The target is an acyl carrier protein from Actinomycetes: MSTEPTEAPARDEVESTVHRLLAEILYVEPEEVDLETGFIDLGLDSILAVEYVAQLKSELGVSETIEELHDLGTPRALVDHILAESAAA

The starting nanobody, numbered sequentially along its chain, is: QVQLQESGGGLVQPGGSLRLSCAASGSTISGKRAGWYRQAPGKQREPVAISAGDRPPKYAEPVKGRFTISRDNAQNKVYLQMNSLKPEDTAVYYCWLFRIKIGERSWGQGTQVTVSS

Co-folded model of the target and the binder:
Amino acid sequence: MSTEPTEAPARDEVESTVHRLLAEILYVEPEEVDLETGFIDLGLDSILAVEYVAQLKSELGVSETIEELHDLGTPRALVDHILAESAAA
Amino acid sequence: QVQLQESGGGLVQPGGSLRLSCAASGSTISGKRAGWYRQAPGKQREPVAISAGDRPPKYAEPVKGRFTISRDNAQNKVYLQMNSLKPEDTAVYYCWLFRIKIGERSWGQGTQVTVSS
């Protein structure tokens, strides 16, 4: 099976990366991050959001803005959005 | 219940320095994010600095290079050293502590910083 770099990422990989990076940015254990909890309720302020967006771009190649994170509201919605965007490309 | 008490605010001339302190009770700061926000007259409260345990601190762009946040986990205190102060830094400065298990950011009462000639 060829491992082409253009293949869309699997849900598990996107979800795992979104979750891990968020726990690292928030300086908490991964178990303390519920993907259904809103970014505001997780304490993701604008300073941390800038770093989070940069890390998402670095690891997943996505271009979400801080405004888009705010509009999506939760890490789950972010995962769904990333997967929908990659499927449409 | 978490209580945060800021001190060290005051009136200072441009170019001057101030050191803010924040004493926490009702929760340890160890292992938790803590930091400073500020609110200038007629503006929304905005983040200034974040201390997150052993990780390098993070700063809002307008204060980078001029402000330094630090913490003393043993004394349960957070500090903000403010150098090269500008009139634009005039605001009420609030200490905060974030407790992830509750999903709550607790705030102090604020301390006024005024930078004026």
């Amino acid at each position: 099976m060829s491992t082409e770099p253009t293949e869309a990422p699997a849900r598990d990989e996107v979800e795992s990366t979104v979750h891990r990076l968020l726990a690292e940015i928030l300086y908490v254990e991964p178990e303390e991050v519920d993907l259904e909890t809103g970014f505001i309720d997780l304490g993701l302020d604008s300073i941390l959001a800038v770093e989070y967006v940069a890390q998402l771009k670095s690891e997943l190649g996505v271009s979400e803005t801080i405004e888009e994170l705010h509009d999506l509201g939760t890490p789950r919605a972010l995962v769904d959005h990333i997967l929908a965007e990659s499927a449409a490309a | 219940q978490v209580q945060l008490q800021e001190s060290g605010g005051g009136l200072v001339q441009p170019g001057g320095s101030l050191r803010l302190s924040c004493a926490a009770s009702g929760s340890t700061i160890s292992g938790k994010r803590a930091g400073w926000y500020r609110q200038a007259p007629g503006k929304q409260r905005e983040p200034v600095a974040i201390s997150a345990g052993d990780r390098p601190p993070k700063y809002a762009e307008p204060v980078k290079g001029r402000f330094t946040i630090s913490r003393d986990n043993a004394q349960n205190k957070v500090y903000l050293q403010m150098n090269s102060l500008k009139p634009e830094d005039t605001a009420v400065y609030y200490c905060w502590l974030f407790r992830i298990k509750i999903g709550e950011r607790s705030w102090g009462q604020g301390t006024q910083v005024t930078v004026s000639s």

All structures and effects on binding described here are computed predictions, presumably reasonable but never measured.

Incorporating A52W/I100F/G103I is predicted to boost affinity. In CDR2, W52 keeps alanine's contact with target Y27 and adds L48. In CDR3, F100 adds target L26 to V28, E32 and L42, while I103 rests against target D41, which glycine only grazed. Greater nonpolar burial plausibly outweighs the hydrogen bonds that binder R33 and R105 lose to the target backbone, although no mutation can be credited alone. This variant becomes the parent sequence.

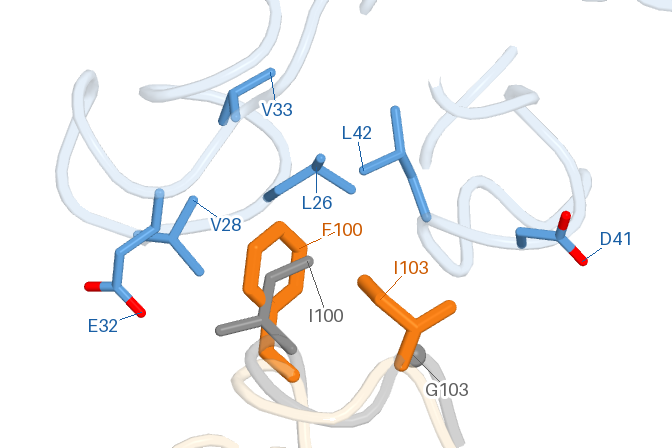
I100F/G103I beside target L26, V28, E32, D41 and L42, with old side chains gray, new ones orange and target residues blue. Each close-up shows one of several predicted models, with close polar atoms joined by dashes; only those that persist from model to model count as bonds in the text.

Should Y59T/R105H be adopted, the target is expected to be held more tightly. Binder position 59 only brushes target I47 with either side chain. In CDR3, however, H105 replaces a loosely engaged arginine and hydrogen-bonds to the backbone of target I40 and D41, making it the likelier contributor. Binder Y37 also gains a hydrogen bond to target D45. Both mutations are carried forward.

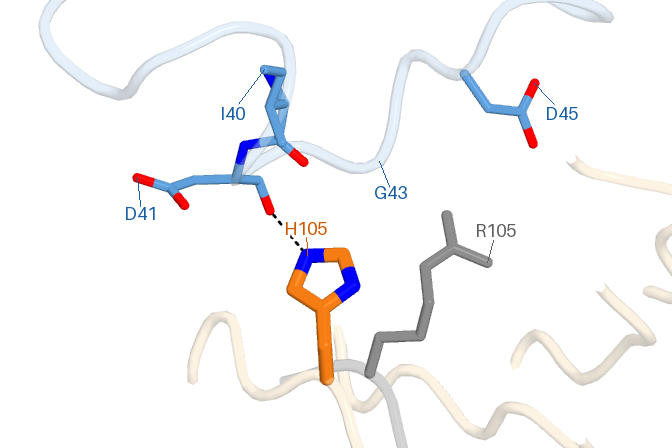
R105H beside target I40, D41, G43 and D45.

R33I/R55S is evaluated next, and the predicted effect on binding is strongly unfavorable. In the parent sequence, R33 of CDR1 hydrogen-bonds to the backbone of target G43, and R55 of CDR2 lies against target Y27. The variant cannot be placed reliably on the target, possibly because an isoleucine side chain donates no hydrogen bond and serine has little reach.

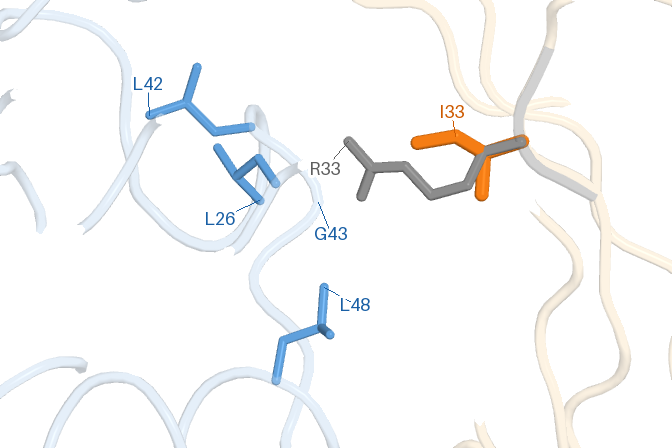
R33I, overlaid on the parent pose, near target L26, L42, G43 and L48.

Swapping in W52A/F100I is predicted to leave the nanobody a much weaker binder. With these starting residues restored, position 52 loses target L48 and position 100 loses target L42, while binder I50 parts from target I47 and L48. Binder R33 gains contacts, but these apparently cannot replace aromatic coverage of the leucines.

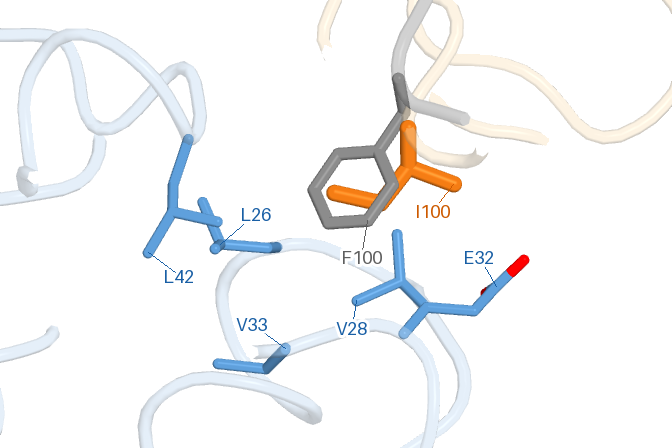
F100I beside target L26, V28, E32 and L42.

In silico, I50V/R55K/F98M should lower affinity sharply. The shorter V50 no longer sits firmly on target I47 and L48, and M98 in CDR3 keeps target L42 but loses G43, whereas K55 preserves the contact with target Y27. Hydrogen bonds from binder Y37 to target D45 and binder H105 to target I40 also disappear, suggesting a broadly loosened fit.

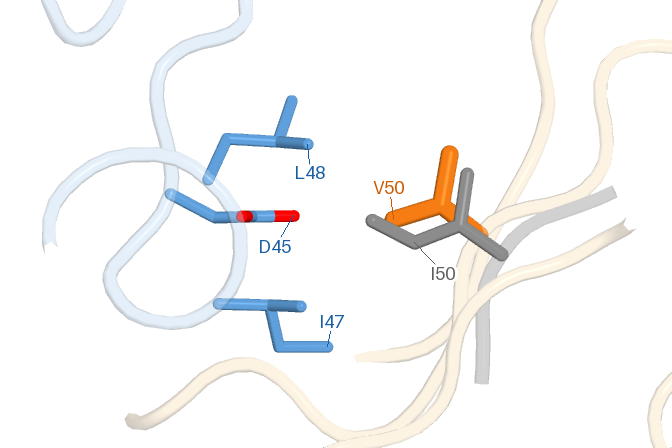
I50V beside target D45, I47 and L48.

Incorporating W52A/H105R is expected to reduce affinity. A52 again loses target L48, and R105 gives up histidine's hydrogen bonds to the backbone of target I40 and D41. The penalty is smaller than for W52A/F100I, hinting that phenylalanine at 100 matters more than histidine at 105, at least once the tryptophan is gone.

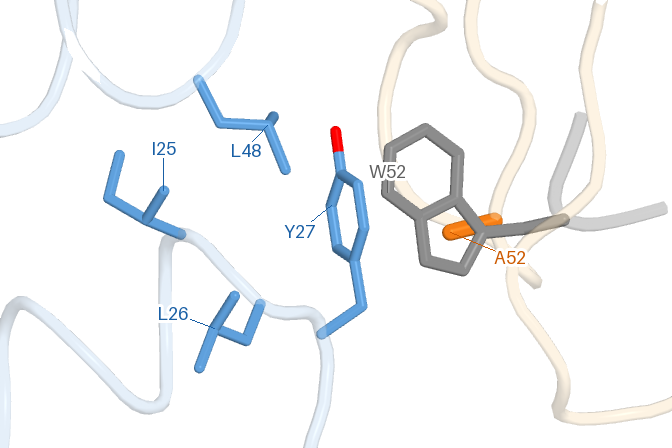
W52A beside target I25, L26, Y27 and L48.

Should P57A be adopted, the modelled target will be held about equally tightly. Neither proline nor alanine at this CDR2 position makes a lasting contact with the target, and the rigidity of proline seems unnecessary. The parent sequence keeps P57.

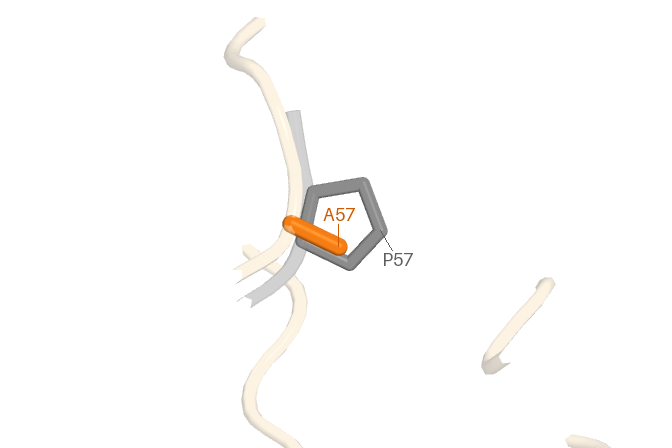
P57A, with no target residue near enough to be drawn.

For I103V, the computed verdict on binding is strongly unfavorable. Valine still touches target D41, but binder H105 loses its hydrogen bond to that residue's backbone. Isoleucine may therefore help to seat this part of CDR3, although the contacts only partly explain so large a cost for a single carbon.

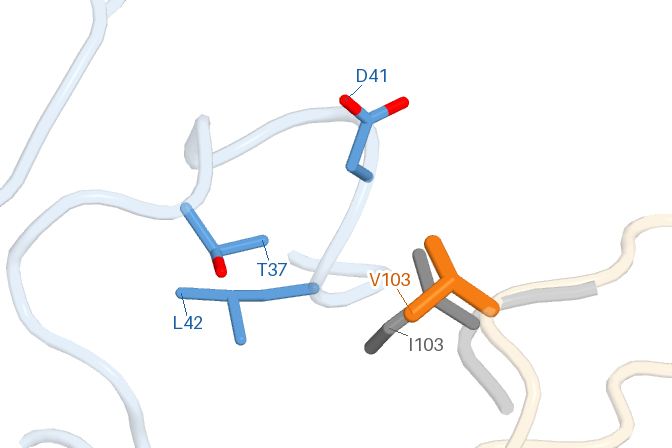
I103V beside target T37, D41 and L42.

Swapping in R33W/K58W is predicted to give a far weaker binder. The step removes the arginine that bonds to the backbone of target G43, along with a CDR2 lysine that lies against target Y27, I47 and L48 and forms a salt bridge with E51. No dependable binding geometry emerges, so lost polar contacts cannot be distinguished from crowding by the indole rings.

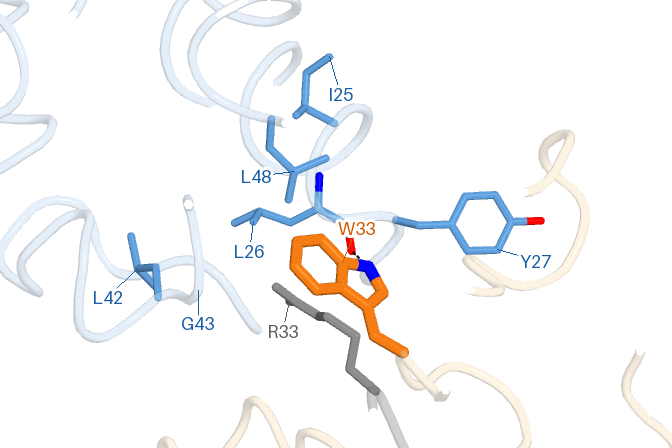
R33W near target L26, Y27, L42, G43 and L48.

In silico, R33F/R55T/F100Y should greatly lower affinity. F33 cannot reproduce arginine's hydrogen bond to target G43, T55 offers less surface to target Y27, and Y100 adds a hydroxyl to the ring that lay against target V28, E32 and L42. Any of these could contribute, but the modelled complex is too uncertain to say which.

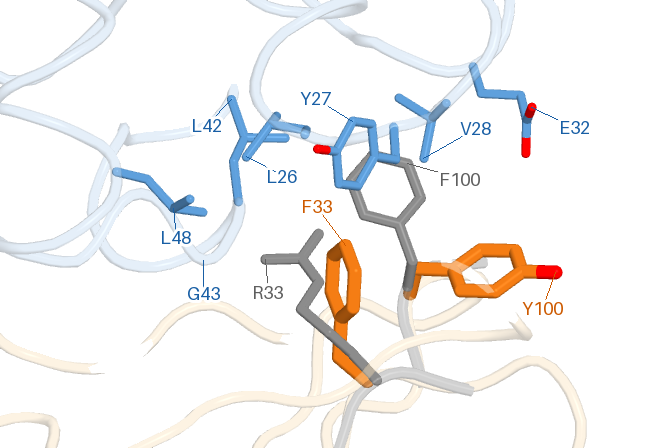
R33F/F100Y, overlaid on the parent pose, near target L26, V28, E32, L42 and G43.

Incorporating R33K/K58S/I103T is predicted to reduce affinity severely, and leaves the nanobody without a well-defined placement. Lysine retains the charge at 33 but lacks the planar guanidinium group, which may be what suits the backbone at target G43. That reading is tentative, since S58 forgoes the salt bridge to target E51 and T103 shortens a side chain already shown to be sensitive.

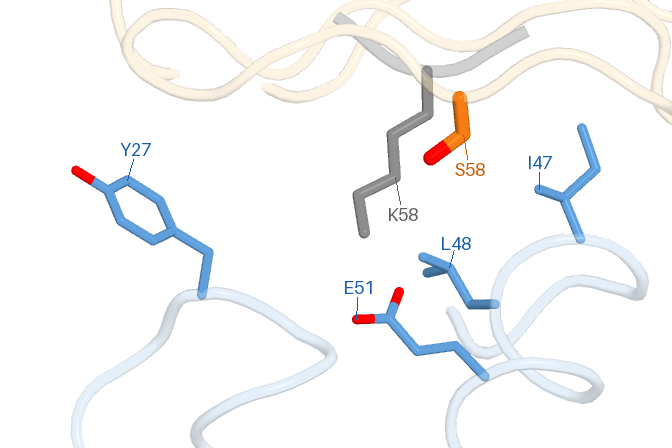
K58S near target Y27, I47, L48 and E51.

Should R33W/T59L be adopted, the target is expected to be held far more weakly. The variant's contacts cannot be assigned with confidence. Because binder T59 only skims target I47 in the parent sequence, the likelier cause is the replacement of R33, which bonds to target G43.

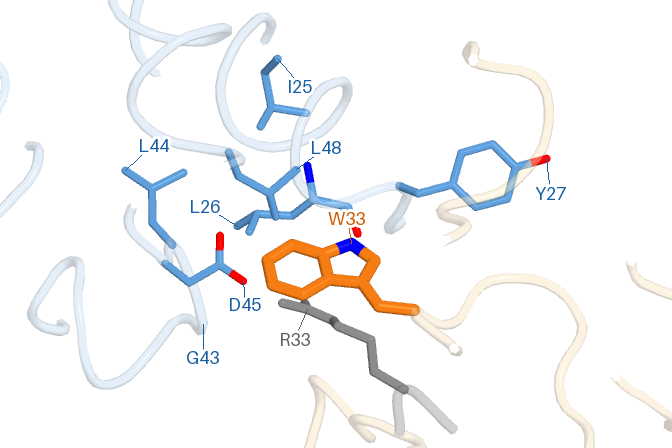
R33W near target L26, Y27, G43, D45 and L48.

When W52D/F98G is evaluated for binding, the prediction is strongly unfavorable, with no credible bound arrangement. Aspartate puts a negative charge where tryptophan covered Y27 and L48 of an already acidic target, and glycine removes the ring that covered target L42 and G43. Both mutations plausibly strip away nonpolar packing.

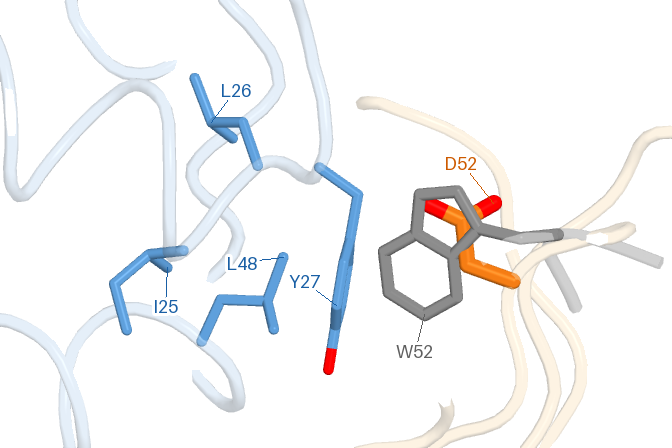
W52D near target I25, L26, Y27 and L48.

Swapping in K58T is predicted to make the nanobody a stronger binder. Threonine gives up the salt bridge to target E51 and only grazes I47 and L48; binder I50 also loses its packing, and binder Y37 its hydrogen bond. In exchange, binder R33 adds a hydrogen bond to the backbone of target L42 and settles against G43, while binder W52 reaches target L26. A shorter side chain at 58 may let these residues seat more closely. K58T joins the parent sequence.

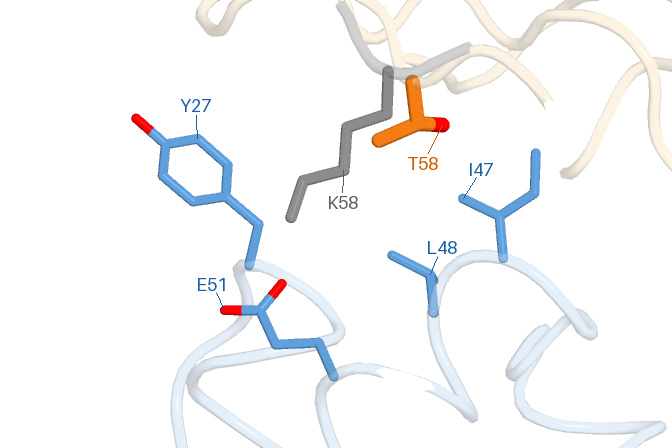
K58T beside target Y27, I47, L48 and E51.

In silico, D54I/F98Y/H105E should lower affinity substantially, and the variant has no trustworthy orientation on the target. Binder D54 had only a glancing contact with target Y27, so the CDR3 mutations are the more probable causes. Y98 adds a hydroxyl to the ring that met target L42 and G43, and E105 replaces a hydrogen-bond donor with a carboxylate that target D41 could repel.

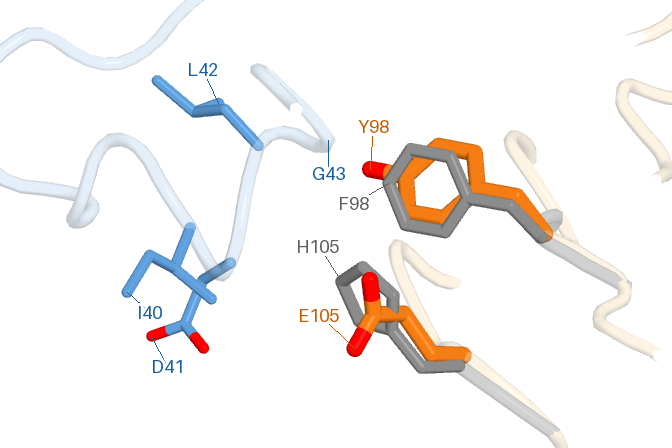
F98Y/H105E, overlaid on the parent pose, near target I40, D41, L42 and G43.

Incorporating T58Y/F98Y/I103E is expected to reduce affinity greatly. Y58 returns bulk to a position where shortening helped, Y98 again makes a packing ring more polar, and E103 introduces an acid where isoleucine met target D41. With no reliable structure for the complex, these explanations remain inferences.

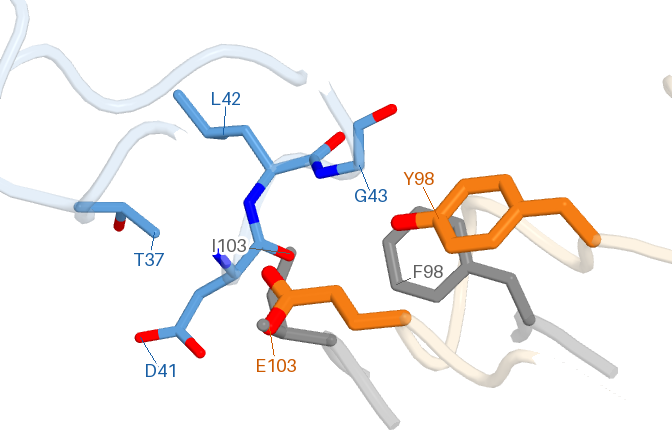
F98Y/I103E near target T37, D41, L42 and G43.

Should T58S be adopted, the target is predicted to be held about as tightly as before. Serine rests on target I47, which threonine only brushed, while binder A60 loses its contact with the same residue. Either small hydroxyl side chain appears acceptable, and T58 is retained.

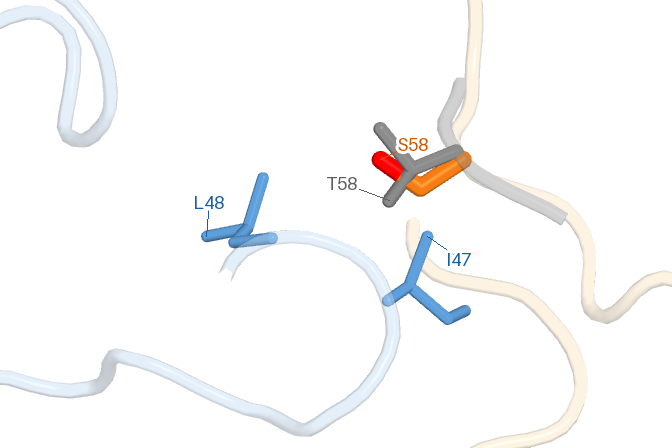
T58S beside target I47 and L48.

The best design overall carries A52W/K58T/Y59T/I100F/G103I/R105H and is predicted to bind far better than the starting nanobody: QVQLQESGGGLVQPGGSLRLSCAASGSTISGKRAGWYRQAPGKQREPVAISWGDRPPTTAEPVKGRFTISRDNAQNKVYLQMNSLKPEDTAVYYCWLFRFKIIEHSWGQGTQVTVSS

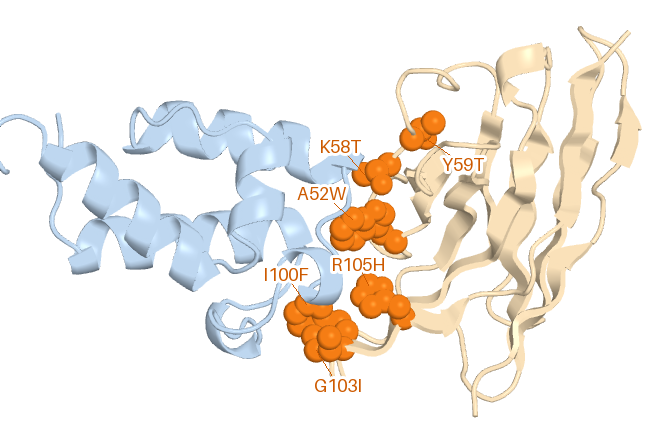
The final complex, with the target pale blue, the binder pale orange and side chains that differ from the start as orange spheres.

Against this target, the predictions favor a binder that combines aromatic packing with hydrogen bonds to exposed backbone. W52 covers target L26, Y27 and L48; F98 covers target L42 and G43; and F100 covers target V28, E32 and L42. Arginine at 33 bonds to the backbone of target L42 and G43, and histidine at 105 to that of target I40 and D41, with isoleucine strongly preferred to valine at nearby position 103. Binder R55 adds packing on target Y27, and framework P47 and A60 on target I47. Position 58 is best served by a small residue such as threonine or serine, even at the cost of a salt bridge.

The predictions disfavor replacing R33 or F98, shrinking W52 or F100, and placing acidic side chains against target D41 or the Y27 and L48 patch. These warnings rest on steps that combined several mutations, so each is less certain than the preferences isolated at binder positions 58 and 103.